# Mutating a nanobody against a Priestia GNAT family acetyltransferase

Target, a GNAT family acetyltransferase from Priestia: MNIQTFNAVYSIMEAAFPPSERRTREGQLKLLNHEQYSIKTKENENGDIVAFLASWQFPSFSFIEHIAVSSSCRGQGLGKLLIHDHLQSTNKPTILEVEPCCDDTTERRIRFYENLGFHKNDFPYMQPPLQKGEDFIPLDIMSTPSLLNDSEFSTIKEQLFREVYKLQ

Starting nanobody: QVQLQESGGGLVQAGGSLRLSCAASGSLTSDAILGWYRQAPGKLRELVAAILSGNLRYYADSVKGRFTISRDNAKNTVYLQMNSLKAEDTAVYYCNALDLIRGTLQVYWGQGTQVTVSS

Computed backbone of the complex, before any changes:
């Protein structure tokens, strides 16, 4: 990914996620050299980056860390296309984190993933902070094509904490 | 119930062109996403091109500038014009439709059409 494409992606990321849910620009840029991390982008007809999906590929599962659509292109199905494309590009279960349902916005987001084949798991889960000094955040784990059993959940959590969130 | 049928595949020399067609039988909503995926031997399916609602078009980087997706709503048909074909374009090409009906995503696939590009 060249620097111009990265700048476009990071701009969308800043607009879509609060600082507690994203890395600094420098931290995000360094991540592009990680073998297991990748970003897929979607362009409009003019070549502008209007959506992205950032993911990790682990031996037993894939993890969608960030997905965002520019406000100028929402409502056209880009999020649906990004996720469906991702699911076709892997033979492994796919995992994501979502805010627990507490209002219409969070309910619609959970339903959006359920419509794409994800299942909300009932395991208690706290997302570690991506930046020092931030708090753990309660989130729900969603998975496709099925719910996780206890062993699968424990393995996934350990790997996310070690590799994505760098807990030691 | 929607069925998708691809046609137009075949054998072509590198640098040549093919046009794939996908006829849909049945009713898709106006918000359905229509697209083409391909699968080379030993690889997973990859998205090649899509038409979203509002006529937004997507192309994979590997085909951008060479392939064009279009649709004819009167014929309920989606096309993939493939120009400047390369050996790495050899794959089975699948038509795909994503349609959200009453809160449930309906996913439709065609049977696939083989495209073989000889060097």
């Amino acid at each position: 990914m060249n620097i111009q494409t990265f700048n476009a992606v990071y701009s969308i990321m800043e607009a879509a996620f609060p600082p507690s849910e994203r890395r600094t620009r420098e931290g995000q840029l360094k991540l592009l050299n990680h073998e297991q991390y990748s970003i897929k982008t979607k362009e409009n007809e003019n070549g502008d980056i209007v959506a992205f999906l950032a993911s990790w590929q682990f031996p037993s599962f894939s993890f969608i860390e960030h997905i965002a659509v520019s406000s100028s292109c929402r409502g056209q199905g880009l999020g649906k296309l990004l996720i469906h494309d991702h699911l076709q590009s892997t033979n492994k279960p796919t995992i994501l984190e979502v805010e627990p349902c507490c209002d219409d916005t969070t309910e619609r987001r959970i339903r959006f993933y359920e419509n794409l084949g994800f299942h909300k798991n009932d395991f208690p889960y706290m997302q570690p902070p991506l930046q020092k000094g931030e708090d753990f955040i309660p989130l729900d784990i969603m998975s496709t094509p099925s719910l996780l059993n206890d062993s699968e959940f424990s393995t996934i959590k350990e790997q996310l904490f070690r590799e994505v969130y760098k807990l030691q | 119930q929607v069925q998708l049928q691809e046609s137009g595949g075949g054998l072509v020399q590198a640098g040549g062109s093919l046009r794939l067609s996908c006829a849909a039988s049945g009713s898709l909503t106006s918000d359905a996403i229509l697209g083409w995926y391909r699968q080379a031997p030993g690889k997973l399916r990859e998205l090649v091109a899509a038409i979203l609602s509002g006529n937004l078009r997507y192309y994979a980087d590997s085909v951008k500038g060479r392939f064009t997706i279009s649709r004819d709503n009167a014929k309920n048909t989606v096309y993939l014009q493939m120009n400047s074909l390369k050996a790495e374009d050899t794959a089975v090409y699948y038509c795909n439709a994503l349609d959200l009906i009453r809160g449930t995503l309906q996913v439709y696939w065609g049977q696939g059409t083989q495209v073989t590009v000889s060097s």

The site centres on the target helix from Leu78 to Ser89, flanked by the Gln76 loop, the Lys42 to Glu45 stretch, and Asn115 and Leu116. The nanobody covers it with its three CDR loops and several framework residues. Numbering is sequential along each chain, not an antibody scheme.

All structures and outcomes here are model predictions, untested by experiment. Each round mutates the incumbent, the best nanobody so far.

## Round 1: positions 58 and 101

With phenylalanine in place of Tyr58 and valine in place of Ile101, computed binding goes up. In CDR2, residue 58 gives up its hydrogen bond to target Lys42 but keeps packing there, adding target Glu43, Val50 and Leu78. This partly greasy patch may prefer a nonpolar group. Residue 101 in CDR3 has no steady contact in either form, though its effect is not isolated. Both mutations carry forward.

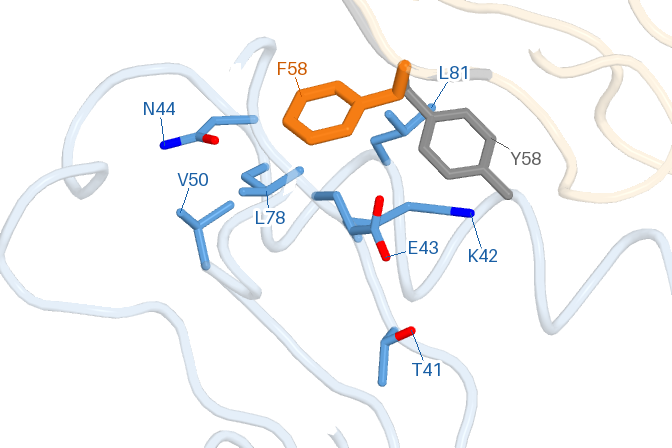
Phenylalanine (orange) in place of Tyr58 (gray), with target residues including Lys42, Glu43, Val50 and Leu78 in blue. Dashes in these pictures mark polar contacts in a single prediction; only those that persist from model to model count as bonds in the text.

## Round 2: positions 103 and 105

Alanine in place of Gly103, with tryptophan in place of Leu105, is inferior by the score. In CDR3, the backbone hydrogen bond from Gly103 to target Asn115 disappears, while tryptophan meets the same target residues as leucine: Lys80, Asn115 and Leu116. The bond may need glycine's flexibility, but either mutation could be responsible.

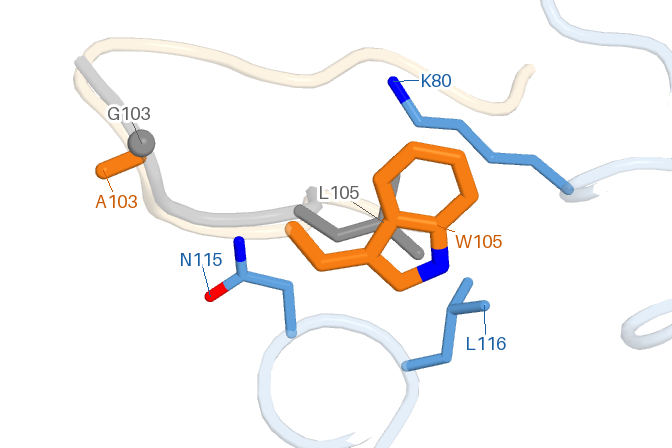
Alanine in place of Gly103 and tryptophan in place of Leu105, beside target Lys80, Asn115 and Leu116.

## Round 3: positions 56 and 98

Glutamine in place of Leu56 and threonine in place of Leu98 send computed binding sharply down. Beforehand, Leu56 in CDR2 only grazes target Asn44, Cys73 and Gln76, and Leu98 in CDR3 rests on target His84. The mutant cannot be placed reliably, so lost hydrophobic packing is only a possible cause.

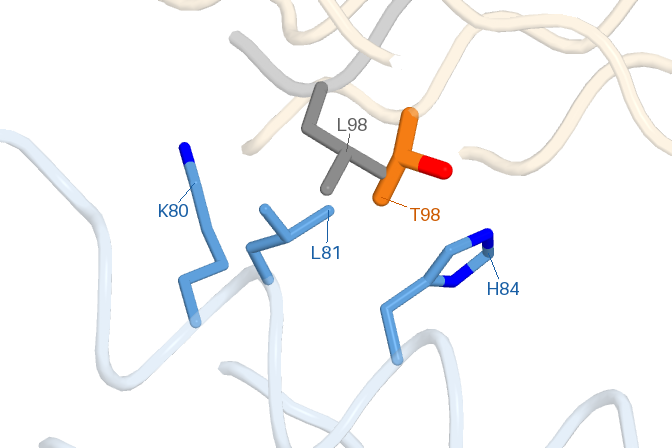
Threonine in place of Leu98, near target Lys80, Leu81 and His84.

## Round 4: position 100

With arginine in place of Leu100, computed binding goes down. Either side chain at this CDR3 position only brushes target Lys80 and Asn115, but the nanobody's Ile33 now loses its packing on that lysine. A positive charge beside another is plausibly unfavorable.

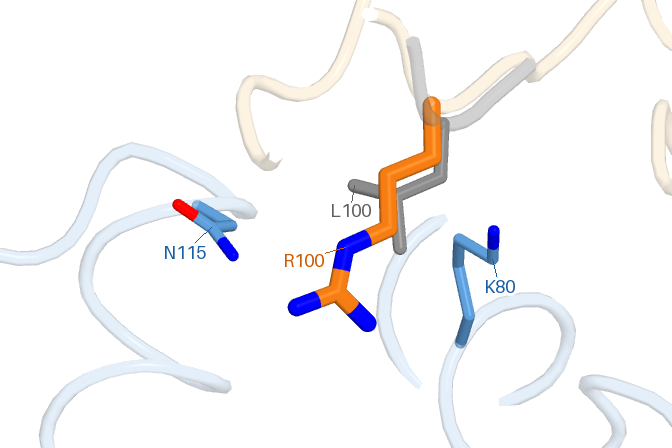
Arginine in place of Leu100, near target Lys80 and Asn115.

## Round 5: position 96

Histidine in place of Asn96 is inferior by the score. This CDR3 position goes from skimming target His84 to packing and hydrogen bonding with it. Its nanobody neighbours shift: Val107 takes over from Tyr37 in packing on target His84, and Leu105 from Gly103 in backbone bonding to target Asn115. The rearrangement may cost more than the new bond returns.

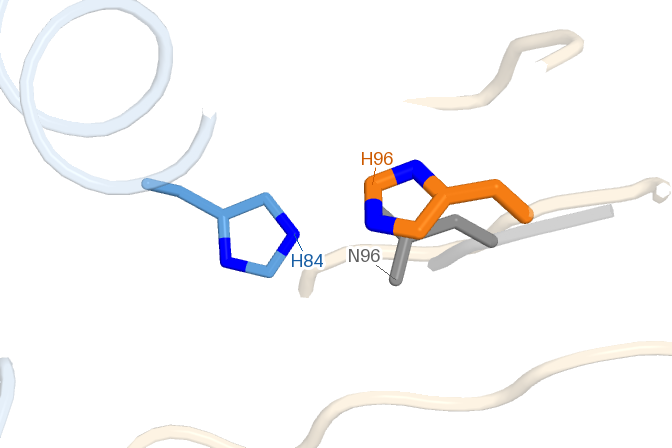
Histidine in place of Asn96, beside target His84.

## Round 6: position 57

Tyrosine in place of Arg57 brings computed binding down. Both residues make only glancing contact from CDR2 with target Glu43 and Glu45, and the nanobody's Leu52 and Leu56 actually gain packing. The contacts do not explain the drop; removing a positive charge near two glutamates might contribute.

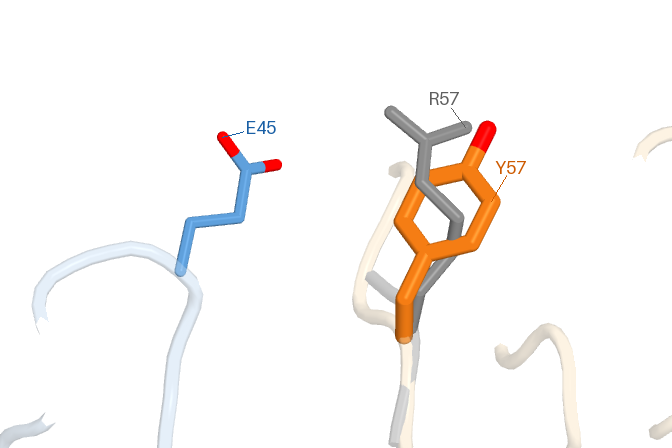
Tyrosine in place of Arg57, near target Glu45.

## Round 7: position 52

Glycine in place of Leu52 is inferior by the score. The CDR2 leucine lies against target Gln76 and Leu78, whereas glycine holds no lasting contact. The nanobody's Phe58 and Leu98 pick up target Leu81, apparently without making up for the missing side chain.

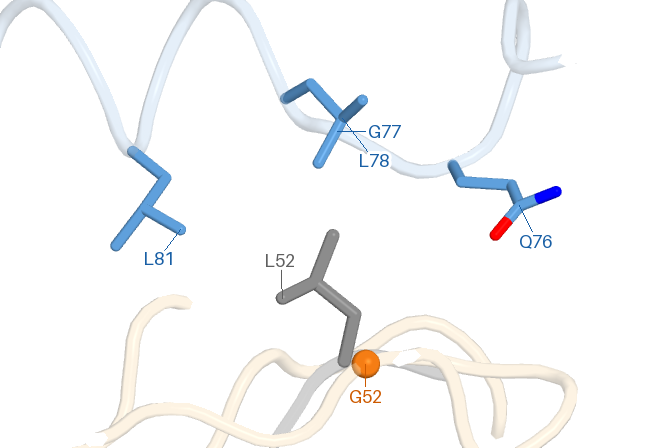
Glycine in place of Leu52, with target Gln76, Gly77, Leu78 and Leu81.

## Round 8: position 58

Valine in place of Phe58 is superior by the score. Of the ring's partners, valine keeps only target Leu78. The framework gains, however: Tyr37 packs on target Asp85, while Leu47 meets target Lys42 and forms a backbone hydrogen bond to that aspartate. A smaller nonpolar residue may let the framework settle closer. Val58 joins the incumbent.

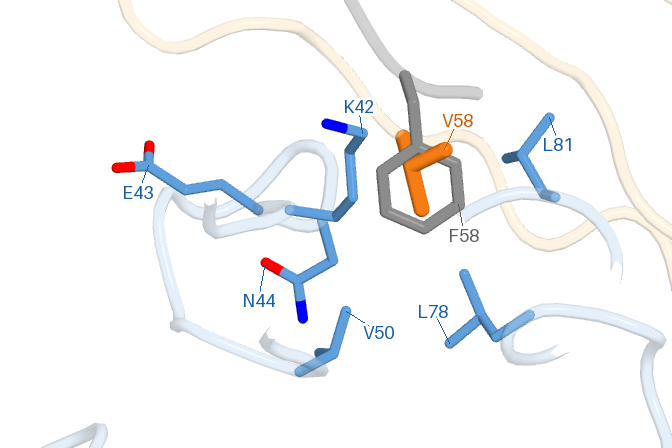
Valine in place of Phe58, among target Lys42, Glu43, Val50 and Leu78.

## Round 9: positions 58 and 98

With methionine in place of Val58 and glutamate in place of Leu98, computed binding goes far down. In the incumbent, Val58 touches target Leu78, and Leu98 sits against target Lys80, Leu81 and His84. The mutant yields no dependable binding geometry. Burying a charge against the helix is a plausible cause, echoing round 3, but neither round isolates position 98.

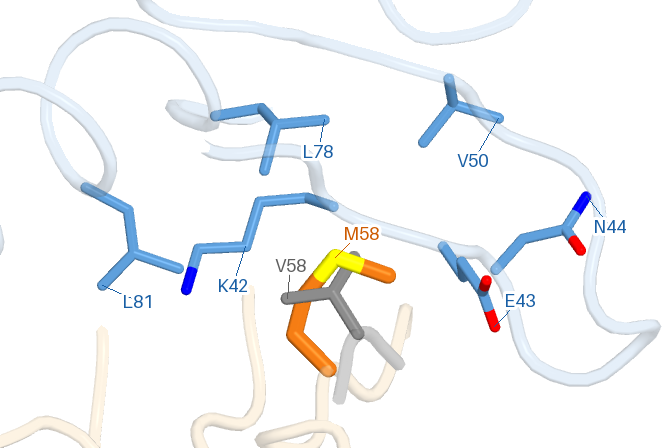
Methionine in place of Val58, near target Lys42, Val50 and Leu78.

## Round 10: positions 105 and 107

Glycine in place of Leu105, together with leucine in place of Val107, is inferior by the score. Residue 105 loses its hold on target Asn115 and Leu116, while residue 107, also in CDR3, firms up a faint contact with target His84. Other contacts shift both ways, and the lost leucine may outweigh the gains.

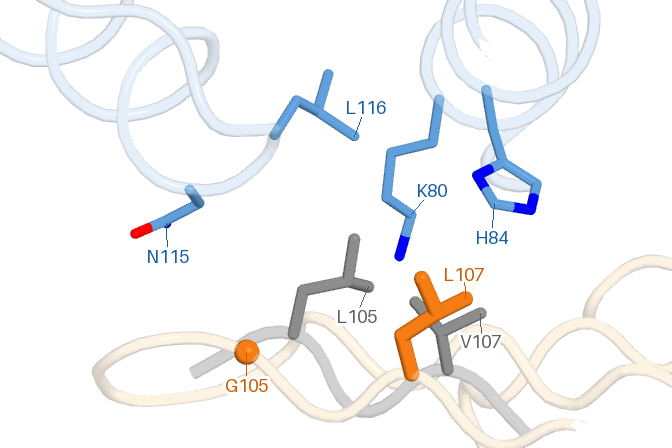
Glycine in place of Leu105 and leucine in place of Val107, with target Lys80, His84, Asn115 and Leu116.

## Round 11: position 57

Threonine in place of Arg57 leaves computed binding about level. Arginine's salt bridge to target Glu45, present in this incumbent, becomes a hydrogen bond, and the nanobody's Ser53 loses its bond to the backbone of target Gln76. A small polar partner seems sufficient, so charge alone is unlikely to explain round 6. The incumbent keeps arginine.

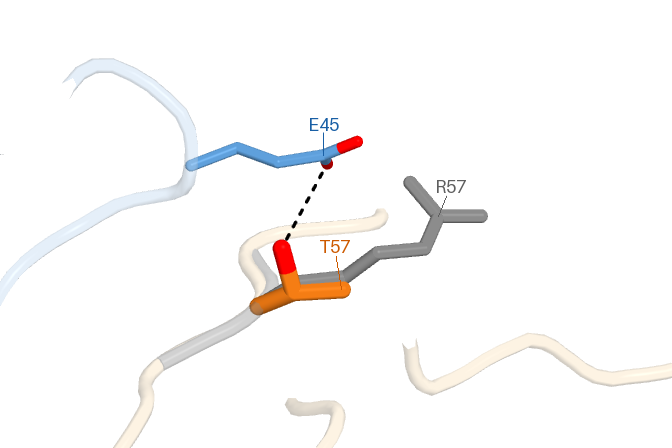
Threonine in place of Arg57, beside target Glu45.

## Round 12: position 105

With tyrosine in place of Leu105, computed binding goes down. The ring keeps target Asn115 but trades target Leu116 for Lys80. The nanobody's Tyr37 and Leu98 also lose packing on target Asp85 and Leu81, respectively. Leucine's shape probably fits better than a bulky aromatic.

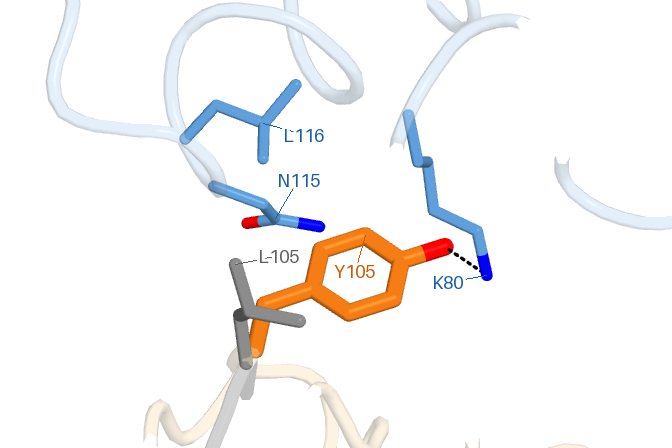
Tyrosine in place of Leu105, near target Lys80, Asn115 and Leu116.

## Round 13: positions 59 and 105

Lysine in place of Tyr59, with glutamate in place of Leu105, roughly ties by the score. Residue 59 in CDR2 keeps its backbone bond to target Glu43 but stops packing on target Glu45. Glu105 exchanges packing on target Asn115 and Leu116 for a salt bridge to target Lys80, which may offset the losses. Neither mutation is kept.

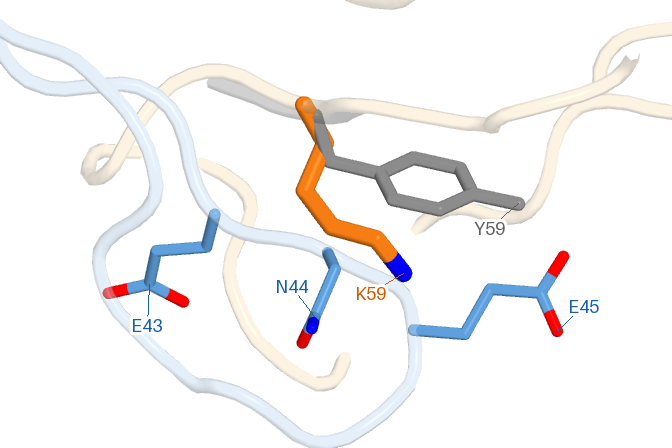
Lysine in place of Tyr59, alongside target Glu43, Asn44 and Glu45.

## Round 14: positions 55 and 100

With glycine in place of Asn55 and glutamate in place of Leu100, computed binding goes up. Asn55 hardly reaches target Gln76; now the CDR2 backbone bonds to it at Gly54, Gly55 and Leu56, perhaps because glycine permits a tighter turn. Residue 100 swaps packing on target Asn115 for a salt bridge to target Lys80, consistent with the opposite charge faring poorly in round 4. Both mutations carry forward, their separate shares unknown.

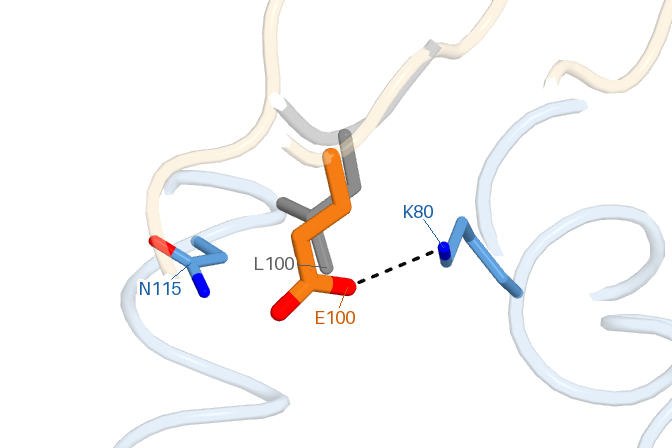
Glutamate in place of Leu100, with target Lys80 and Asn115.

## Round 15: positions 33 and 56

Valine in place of Ile33, plus tyrosine in place of Leu56, is inferior by the score. Residue 33 in CDR1 still touches target Gly77. Tyrosine adds a hydrogen bond to target Asn44 and packing on target Cys73 and Gln76, but nanobody residues 54 and 56 lose their backbone bonds to that glutamine. The nanobody's Leu52 also leaves target Gly77 and Leu81, suggesting that the ring displaces the loop.

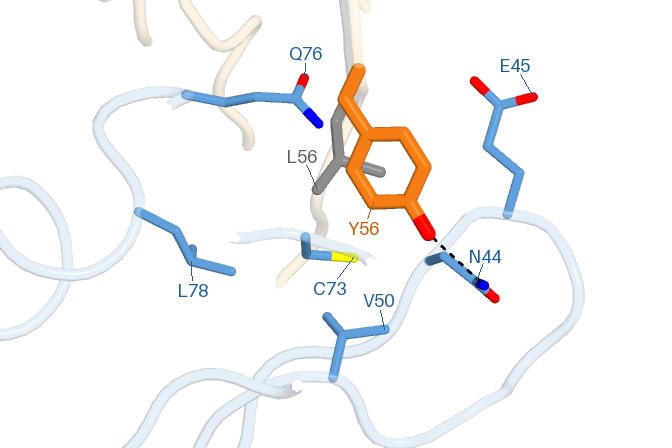
Tyrosine in place of Leu56, near target Asn44, Cys73 and Gln76.

## The resulting design

The best design is that of round 14, far superior to the start by the score, with a confidently predicted interface. It differs by Gly55, Val58, Glu100 and Val101.

Final nanobody: QVQLQESGGGLVQAGGSLRLSCAASGSLTSDAILGWYRQAPGKLRELVAAILSGGLRVYADSVKGRFTISRDNAKNTVYLQMNSLKAEDTAVYYCNALDEVRGTLQVYWGQGTQVTVSS

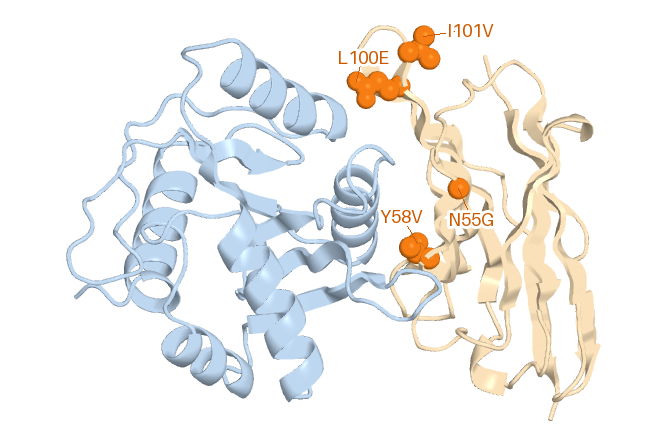
The final complex, with the target pale blue, the nanobody pale orange and the changed side chains as orange spheres.

The predictions favor hydrophobic cover for the target helix, from the nanobody's Leu52 and probably Leu98, alongside the unmutated Tyr37, Leu44, Leu47, Ala50 and Trp109. In CDR2 they favor a small nonpolar residue at 58, arginine or threonine at 57, and a turn with Gly55 and Leu56 that offers its backbone to target Gln76. In CDR3 they favor an acid at 100 facing target Lys80, with Gly103 and Leu105 beside target Asn115, though several of these preferences rest on paired mutations.

The predictions argue against glycine at nanobody position 52, histidine at 96, arginine at 100 and tyrosine at 57 or 105, and, less certainly, against an aromatic at 56 or a polar residue at 98.